The starting design is a nanobody modelled against fibrinogen-like protein 1 from Drosophila bipectinata, possibly a single domain of it. Structures and outcomes alike are computed rather than measured, so every verdict on binding is a prediction.

Target sequence: MQLPGSDPLKVVCLSDSELGSGWLMIYRKHYNSPKLNRTYEDFDSGFGDLGTDSIPYYFIGLNRLHILTSGMAHEVILTTFPLGRRRCEHFVIGDRREGFKVKSIANCTGDDIWLSPKQGSKFSTFDQDEDGVPGRNLVKEEGFGWWFDPDMSRISHESDHIGVFIRRTG

Starting nanobody: DVQLQESGGGLVQAGGSLRLSCAASGSILKIPQRGWWRQAPGKEREFVARIRRDGTIELADSVKGRFTISIDSAENTLALQMNRLKPEDTAVYYCFAVYWLPYWGQGTQVTVSS

Numbering is sequential along each chain, not by antibody convention. The binder's CDR3 lies against the target's strands and, with framework Trp37 and Trp104, meets the target loop carrying Phe81 and Pro82. CDR1 and CDR2 reach target His30, Tyr31 and loop 51–56. Each trial makes replacements in the incumbent, the best binder so far, and is compared with it.

## Trial 1: CDR2

Q: Binder Arg52 hydrogen-bonds to target Tyr31's backbone and rests on Ile55. How does Arg52→Asp affect recognition?

A: Predicted recognition improves, and this becomes the incumbent. Asp52 only grazes target His30 and Ile55, so the contacts do not explain the gain.

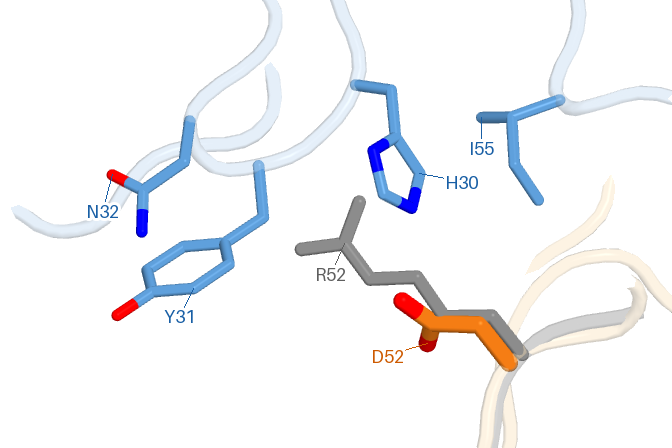
Arg52→Asp beside target His30, Tyr31 and Ile55, with the old side chain gray, the new orange and target residues blue. In every panel, a dashed line is a polar contact in that particular model; the text counts only contacts that most of the models share.

## Trial 2: CDR2 and CDR3

Q: Binder Arg50 touches target Tyr31; binder Leu101 touches target Leu14, Asp16, Leu19 and Phe165. Is Arg50→Tyr/Leu101→Asn predicted to improve on the incumbent?

A: No, it is a large step backward. Tyr50 adds a hydrogen bond to target Tyr31's backbone, while Asn101 keeps only a hydrogen bond to target Asp16. A polar amide may suit this greasy patch badly, though neither replacement is isolated.

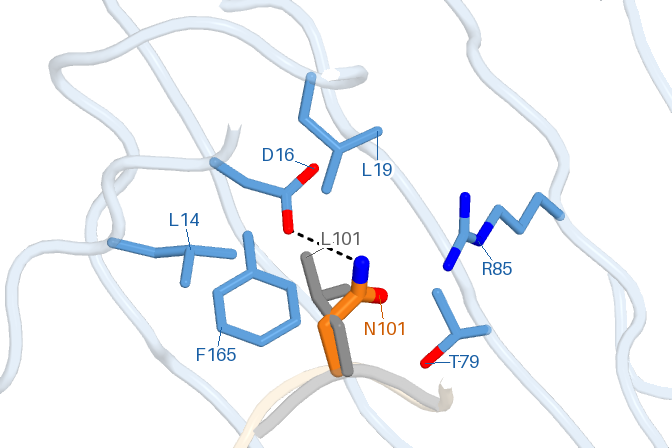
Leu101→Asn near target Leu14, Asp16, Leu19 and Phe165.

## Trial 3: CDR3

Q: Binder Leu101 occupies that same patch, and binder Tyr103 hydrogen-bonds to target Asp16. Would Leu101→Met/Tyr103→Trp make a poorer binder?

A: Yes, a poorer one is predicted. Met101 reaches target Leu14, Thr79, Arg85 and Phe165, but Trp103 merely brushes Asp16. Losing the tyrosine's hydrogen bond may contribute.

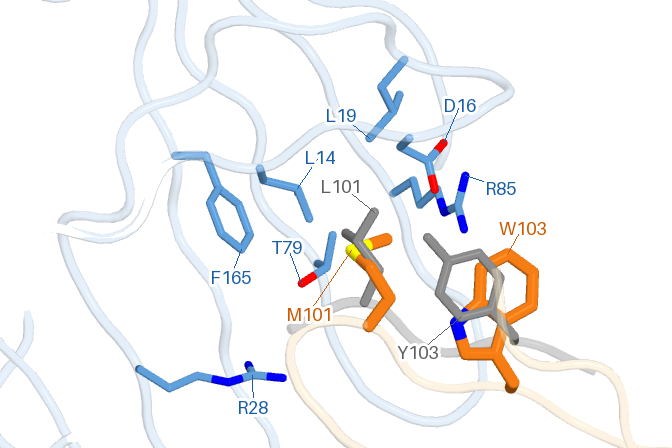
Leu101→Met/Tyr103→Trp near target Leu14, Asp16, Arg85 and Phe165.

## Trial 4: CDR2 and CDR3

Q: Binder Arg53 hydrogen-bonds to the backbone of target Gly51, Thr52 and Ser54. Binder Trp100 nestles among target Val12, Leu14, Met25, Arg28, Leu50, Pro56 and Phe165. Is Arg53→Tyr/Trp100→Phe harmful or helpful?

A: Very harmful, by prediction. Tyr53 trades those bonds for contact with target Ile55, and Phe100 reaches only target Val12 and Met25. Both losses plausibly matter.

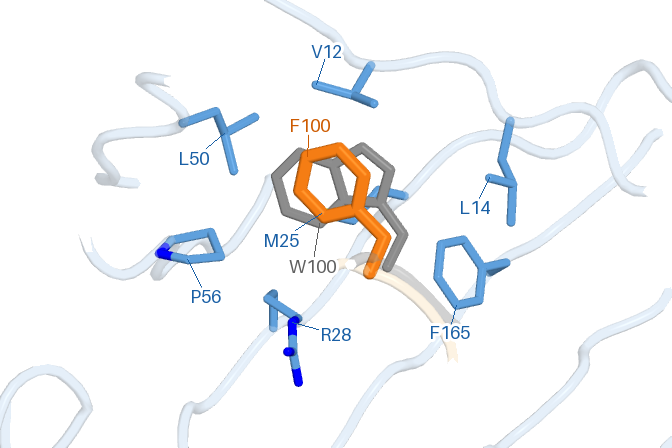
Trp100→Phe among target Val12, Met25, Leu50 and Pro56.

## Trial 5: CDR3

Q: Binder Leu101 contacts target Leu14, Asp16, Leu19 and Phe165. Does Leu101→Ile weaken the hold?

A: No, the predicted hold becomes firmer, and Ile101 is carried forward. It keeps only target Asp16 and Phe165. Isoleucine's branching near the backbone might steady the loop, but the contacts offer no explanation.

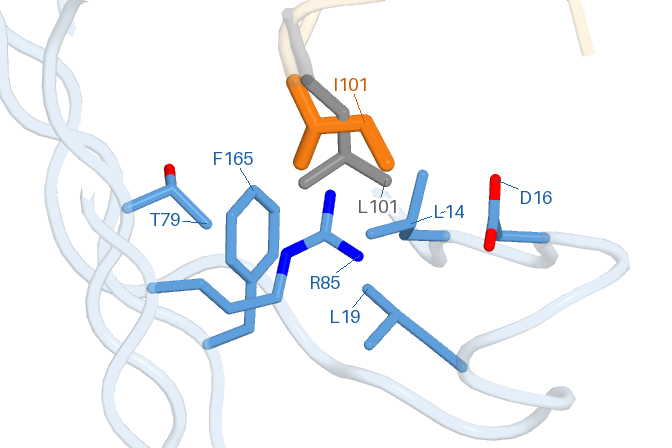
Leu101→Ile near target Leu14, Asp16, Leu19 and Phe165.

## Trial 6: CDR2 and CDR3

Q: Binder Arg53 bonds to target loop 51–54, and binder Trp100 fills its largely hydrophobic pocket. What does Arg53→Lys/Trp100→Tyr do to recognition?

A: Predicted recognition suffers. Lys53 loses the bond to target Ser54. Tyr100 gains a backbone hydrogen bond to target His161 but lets go of Leu14, Arg28 and Leu50. Either reduction in reach could be responsible.

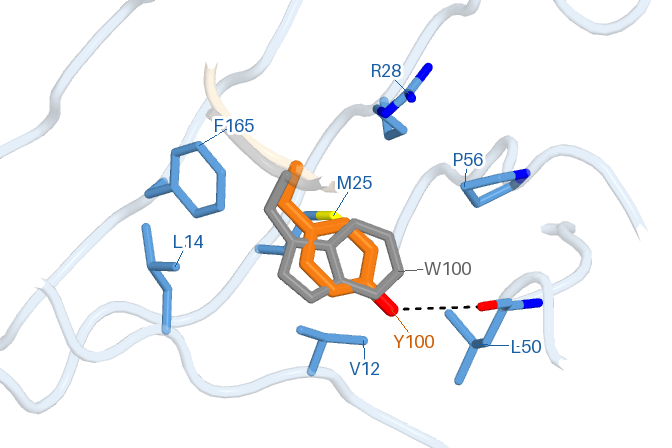
Trp100→Tyr among target Val12, Met25, Pro56 and Phe165.

## Trial 7: CDR3

Q: Binder Tyr99 hydrogen-bonds through its backbone to target Arg28. Is Tyr99→Phe expected to beat the incumbent?

A: No, they are roughly equal, and Tyr99 stays. The backbone bond survives, suggesting that the hydroxyl adds little.

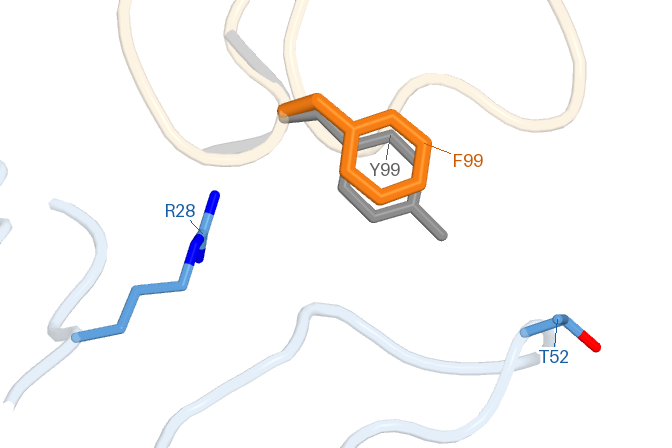
Tyr99→Phe near target Arg28 and Thr52.

## Trial 8: CDR2 and CDR3

Q: Binder Arg53 bonds to target loop 51–54, and binder Tyr103 to target Asp16. With Arg53→Asn/Tyr103→Trp, would the binder be poorer?

A: Yes, it is predicted to be much poorer. Asn53 holds the backbone of target Thr52 and Ser54 but not Gly51, and Trp103 hardly reaches Asp16. The two weakened polar anchors may share the blame.

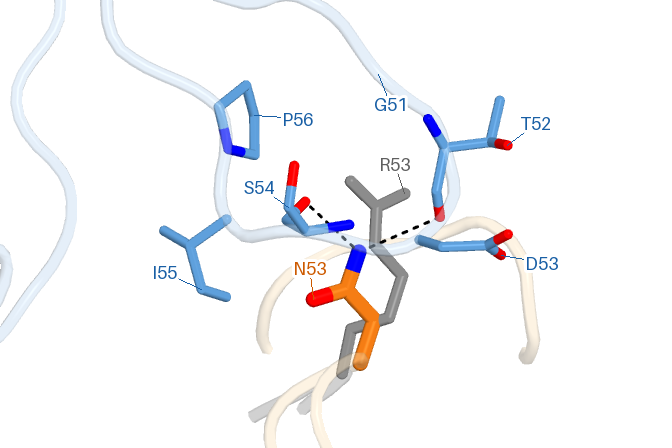
Arg53→Asn beside target Gly51, Thr52 and Ser54.

## Trial 9: CDR3

Q: Binder Trp100 spans the target pocket lined by Val12, Met25 and Leu50. Does Trp100→Ile harm or help the complex?

A: It harms the modelled complex. Ile100 retains only target Leu14 and Phe165, adding a backbone hydrogen bond to His161. Hydrophobicity alone seems insufficient without tryptophan's broad double ring.

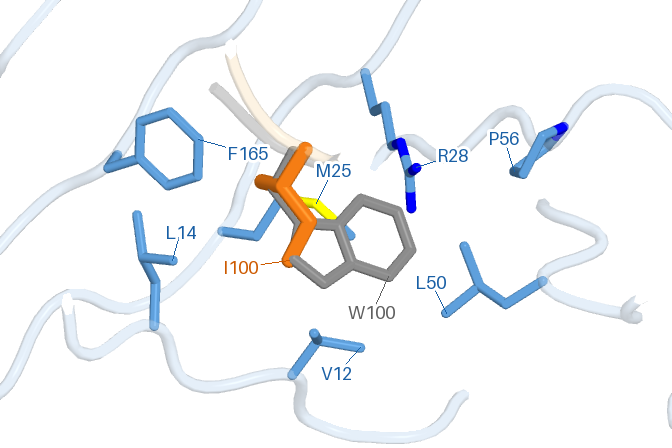
Trp100→Ile among target Val12, Leu14, Met25 and Phe165.

## Trial 10: CDR3

Q: Binder Val98 leans on target Phe81, and binder Tyr99's backbone bonds to target Arg28. Does Val98→Ile/Tyr99→Ala reduce the hold?

A: No, the computed hold tightens, and both replacements join the incumbent. Ile98 touches target His161 as well as Phe81, while Ala99 preserves the backbone bond. Isoleucine's extra carbon may improve packing, but neither replacement is tested alone.

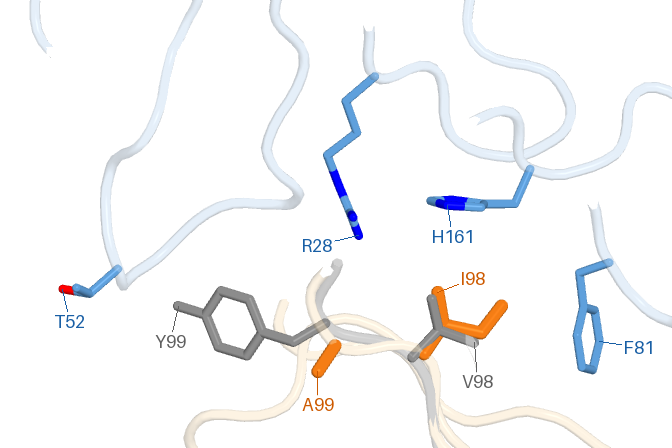
Val98→Ile/Tyr99→Ala near target Arg28, Phe81 and His161.

## Trial 11: CDR2

Q: Binder Arg53 bonds to the backbone of target Gly51, Thr52 and Ser54. How does Arg53→Tyr alone affect recognition?

A: Predicted recognition declines. Tyr53 lies against target Ser54 and Ile55 without those bonds, and binder Pro32, Gln33 and Asp54 all lose Ile55. The bulky ring may displace its neighbours.

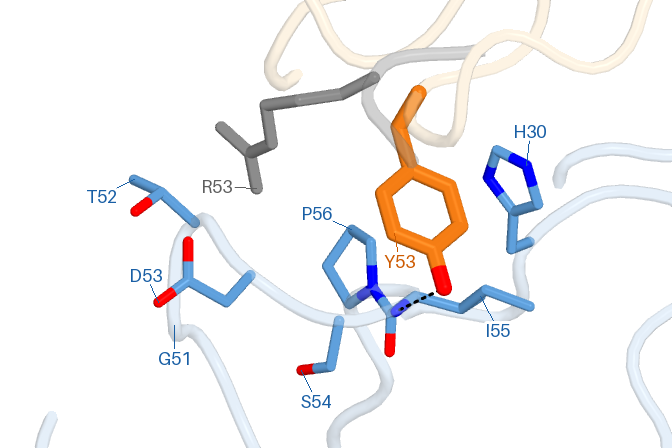
Arg53→Tyr beside target Thr52, Ser54 and Ile55.

## Trial 12: CDR3

Q: Binder Phe96 meets target Phe81; binder Ile101 now meets target Asp16, Thr79 and Phe165. Is Phe96→Trp/Ile101→Phe a predicted improvement?

A: No, it falls far behind. Trp96 still touches target Phe81, and Phe101 picks up target Leu14 and Leu19 while losing Thr79. Either larger side chain might crowd the interface, though the contacts do not settle it.

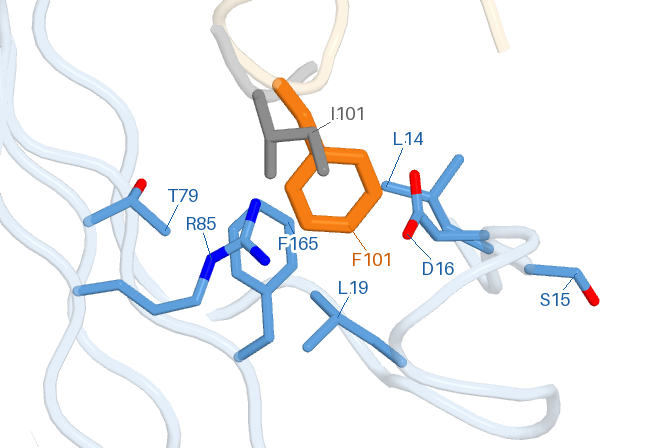
Ile101→Phe near target Leu14, Asp16, Leu19 and Phe165.

## Trial 13: CDR3

Q: Binder Ala99 bonds to target Arg28 through its backbone. Would Ala99→Ser give a poorer binder?

A: No, it is predicted to be about as good, and Ala99 stays. Ser99 makes the same bond, again suggesting that the side chain matters little.

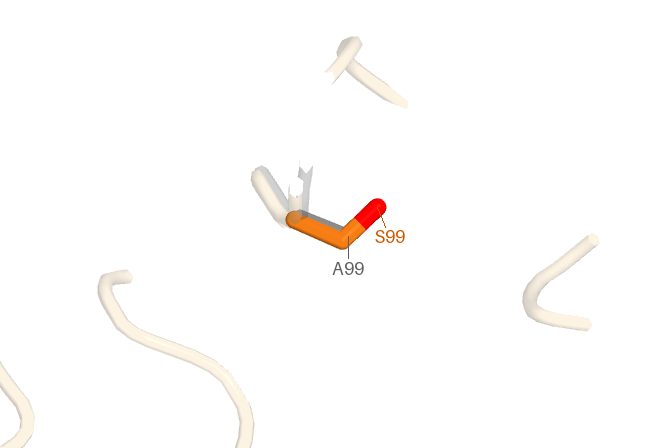
Ala99→Ser, with no target residue close enough to draw.

## Trial 14: CDR2 and CDR3

Q: Binder Arg53 bonds to target loop 51–54, and binder Ala99's backbone to target Arg28. Is Arg53→Leu/Ala99→Tyr harmful or helpful?

A: Neither; the prediction is roughly neutral and the incumbent stands. Tyr99 keeps the backbone bond, while Leu53 swaps hydrogen bonds for packing against target Ser54 and Ile55. Arginine's bonds thus appear replaceable, although restoring Tyr99 could mask a cost.

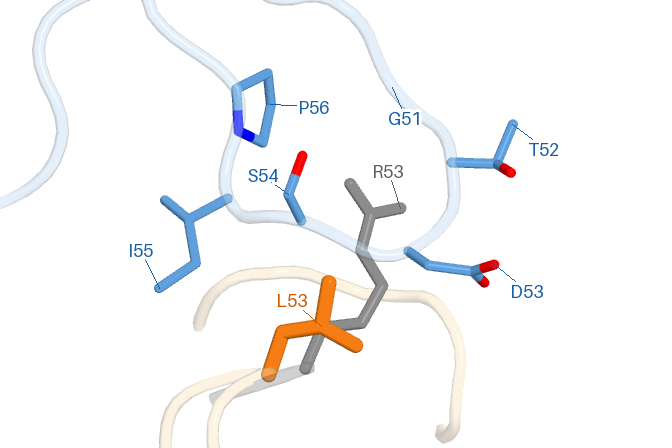
Arg53→Leu beside target Thr52, Ser54 and Ile55.

## Trial 15: CDR3

Q: Binder Ile101 contacts target Asp16, Thr79 and Phe165, and binder Tyr103 hydrogen-bonds to that same aspartate. Does Ile101→Tyr/Tyr103→Leu loosen the hold?

A: Yes, the predicted hold is greatly reduced. Tyr101 bonds to target Asp16 and touches Leu19 but leaves Phe165, while Leu103 makes no lasting contact. Moving the bond to position 101 apparently cannot offset these losses.

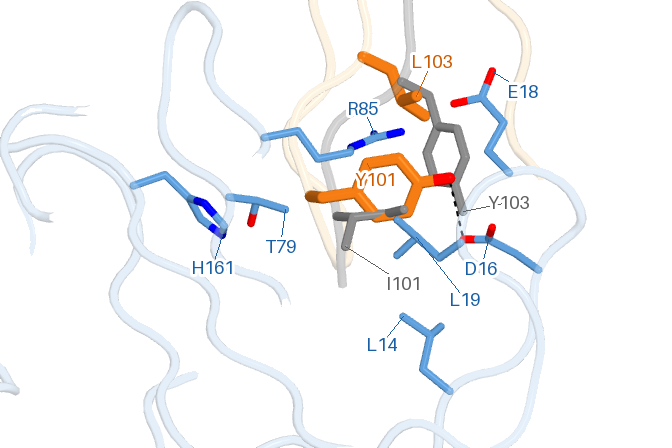
Ile101→Tyr/Tyr103→Leu near target Asp16, Leu19 and Thr79.

## Trial 16: CDR1

Q: Binder Pro32 sits against target Ile55 and Pro56, while binder Arg34 has no stable target contact. What does Pro32→Leu/Arg34→Ser do to recognition?

A: Recognition is predicted to suffer. Leu32 keeps only target Pro56, Ser34 makes no stable contact either, and binder Gln33 and Asp54 lose target Ile55. Either replacement may reshape CDR1.

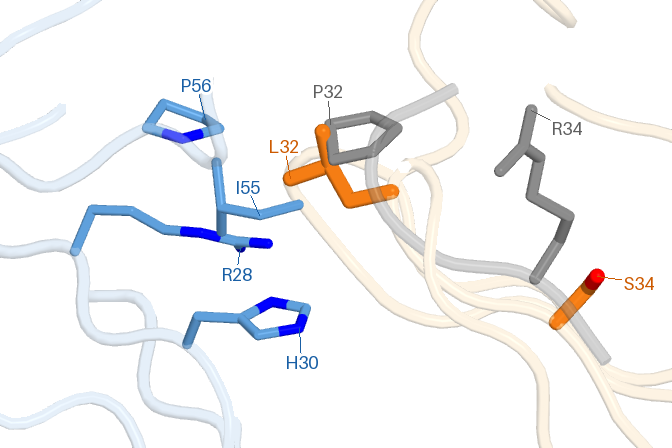
Pro32→Leu/Arg34→Ser near target His30, Ile55 and Pro56.

## Trial 17: CDR3

Q: Binder Pro102 rests on target Phe81. Is Pro102→Arg expected to improve on the incumbent?

A: No, it is a major setback. Arg102 hydrogen-bonds to the backbone of target Pro82, Leu83 and Gly84, but abandons Phe81 and approaches the positively charged Arg85. Repulsion, lost packing and the loss of proline's rigidity probably outweigh the new bonds.

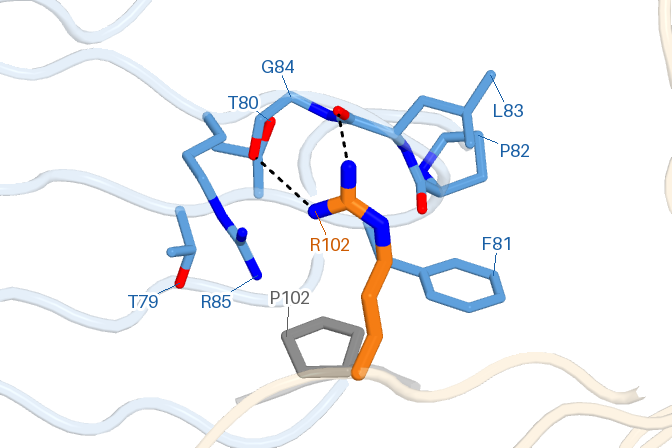
Pro102→Arg near target Phe81, Pro82, Leu83 and Arg85.

## The final design

The best design overall comes from trial 10 and carries Arg52→Asp/Val98→Ile/Tyr99→Ala/Leu101→Ile. It is predicted to bind far better than the starting design, with a confidently modelled interface.

Final nanobody: DVQLQESGGGLVQAGGSLRLSCAASGSILKIPQRGWWRQAPGKEREFVARIDRDGTIELADSVKGRFTISIDSAENTLALQMNRLKPEDTAVYYCFAIAWIPYWGQGTQVTVSS

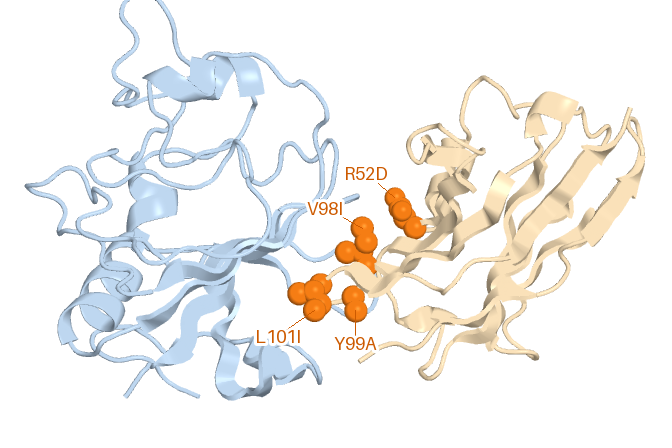
The final complex, with the target pale blue, the binder pale orange and side chains that differ from the start as orange spheres.

## What the target wants

The predictions favor a hydrophobic core built on CDR3. Binder Trp100 fills the target pocket around Val12, Met25, Leu50 and Phe165, and every design with a smaller residue there fares worse. Binder Trp37, Phe96, Ile98, Pro102 and Trp104 gather around target Phe81. Position 101 does best with a compact, branched isoleucine, and position 99 tolerates varied side chains because its backbone bonds to target Arg28.

At the edges, the predictions favor binder Tyr103 bonding to target Asp16, and binder Pro32 against target Ile55 and Pro56, though both are changed only in paired replacements. Aspartate is preferred to arginine at binder position 52. Binder Arg53 suits the exposed backbone of target loop 51–54, with leucine a possible alternative.

The predictions argue against shrinking position 100, tyrosine at 53 and a positive charge at 102 beside target Arg85. On paired evidence alone, they also discourage polar or aromatic residues at 101. Extra contacts or hydrogen bonds do not by themselves bring better predicted binding.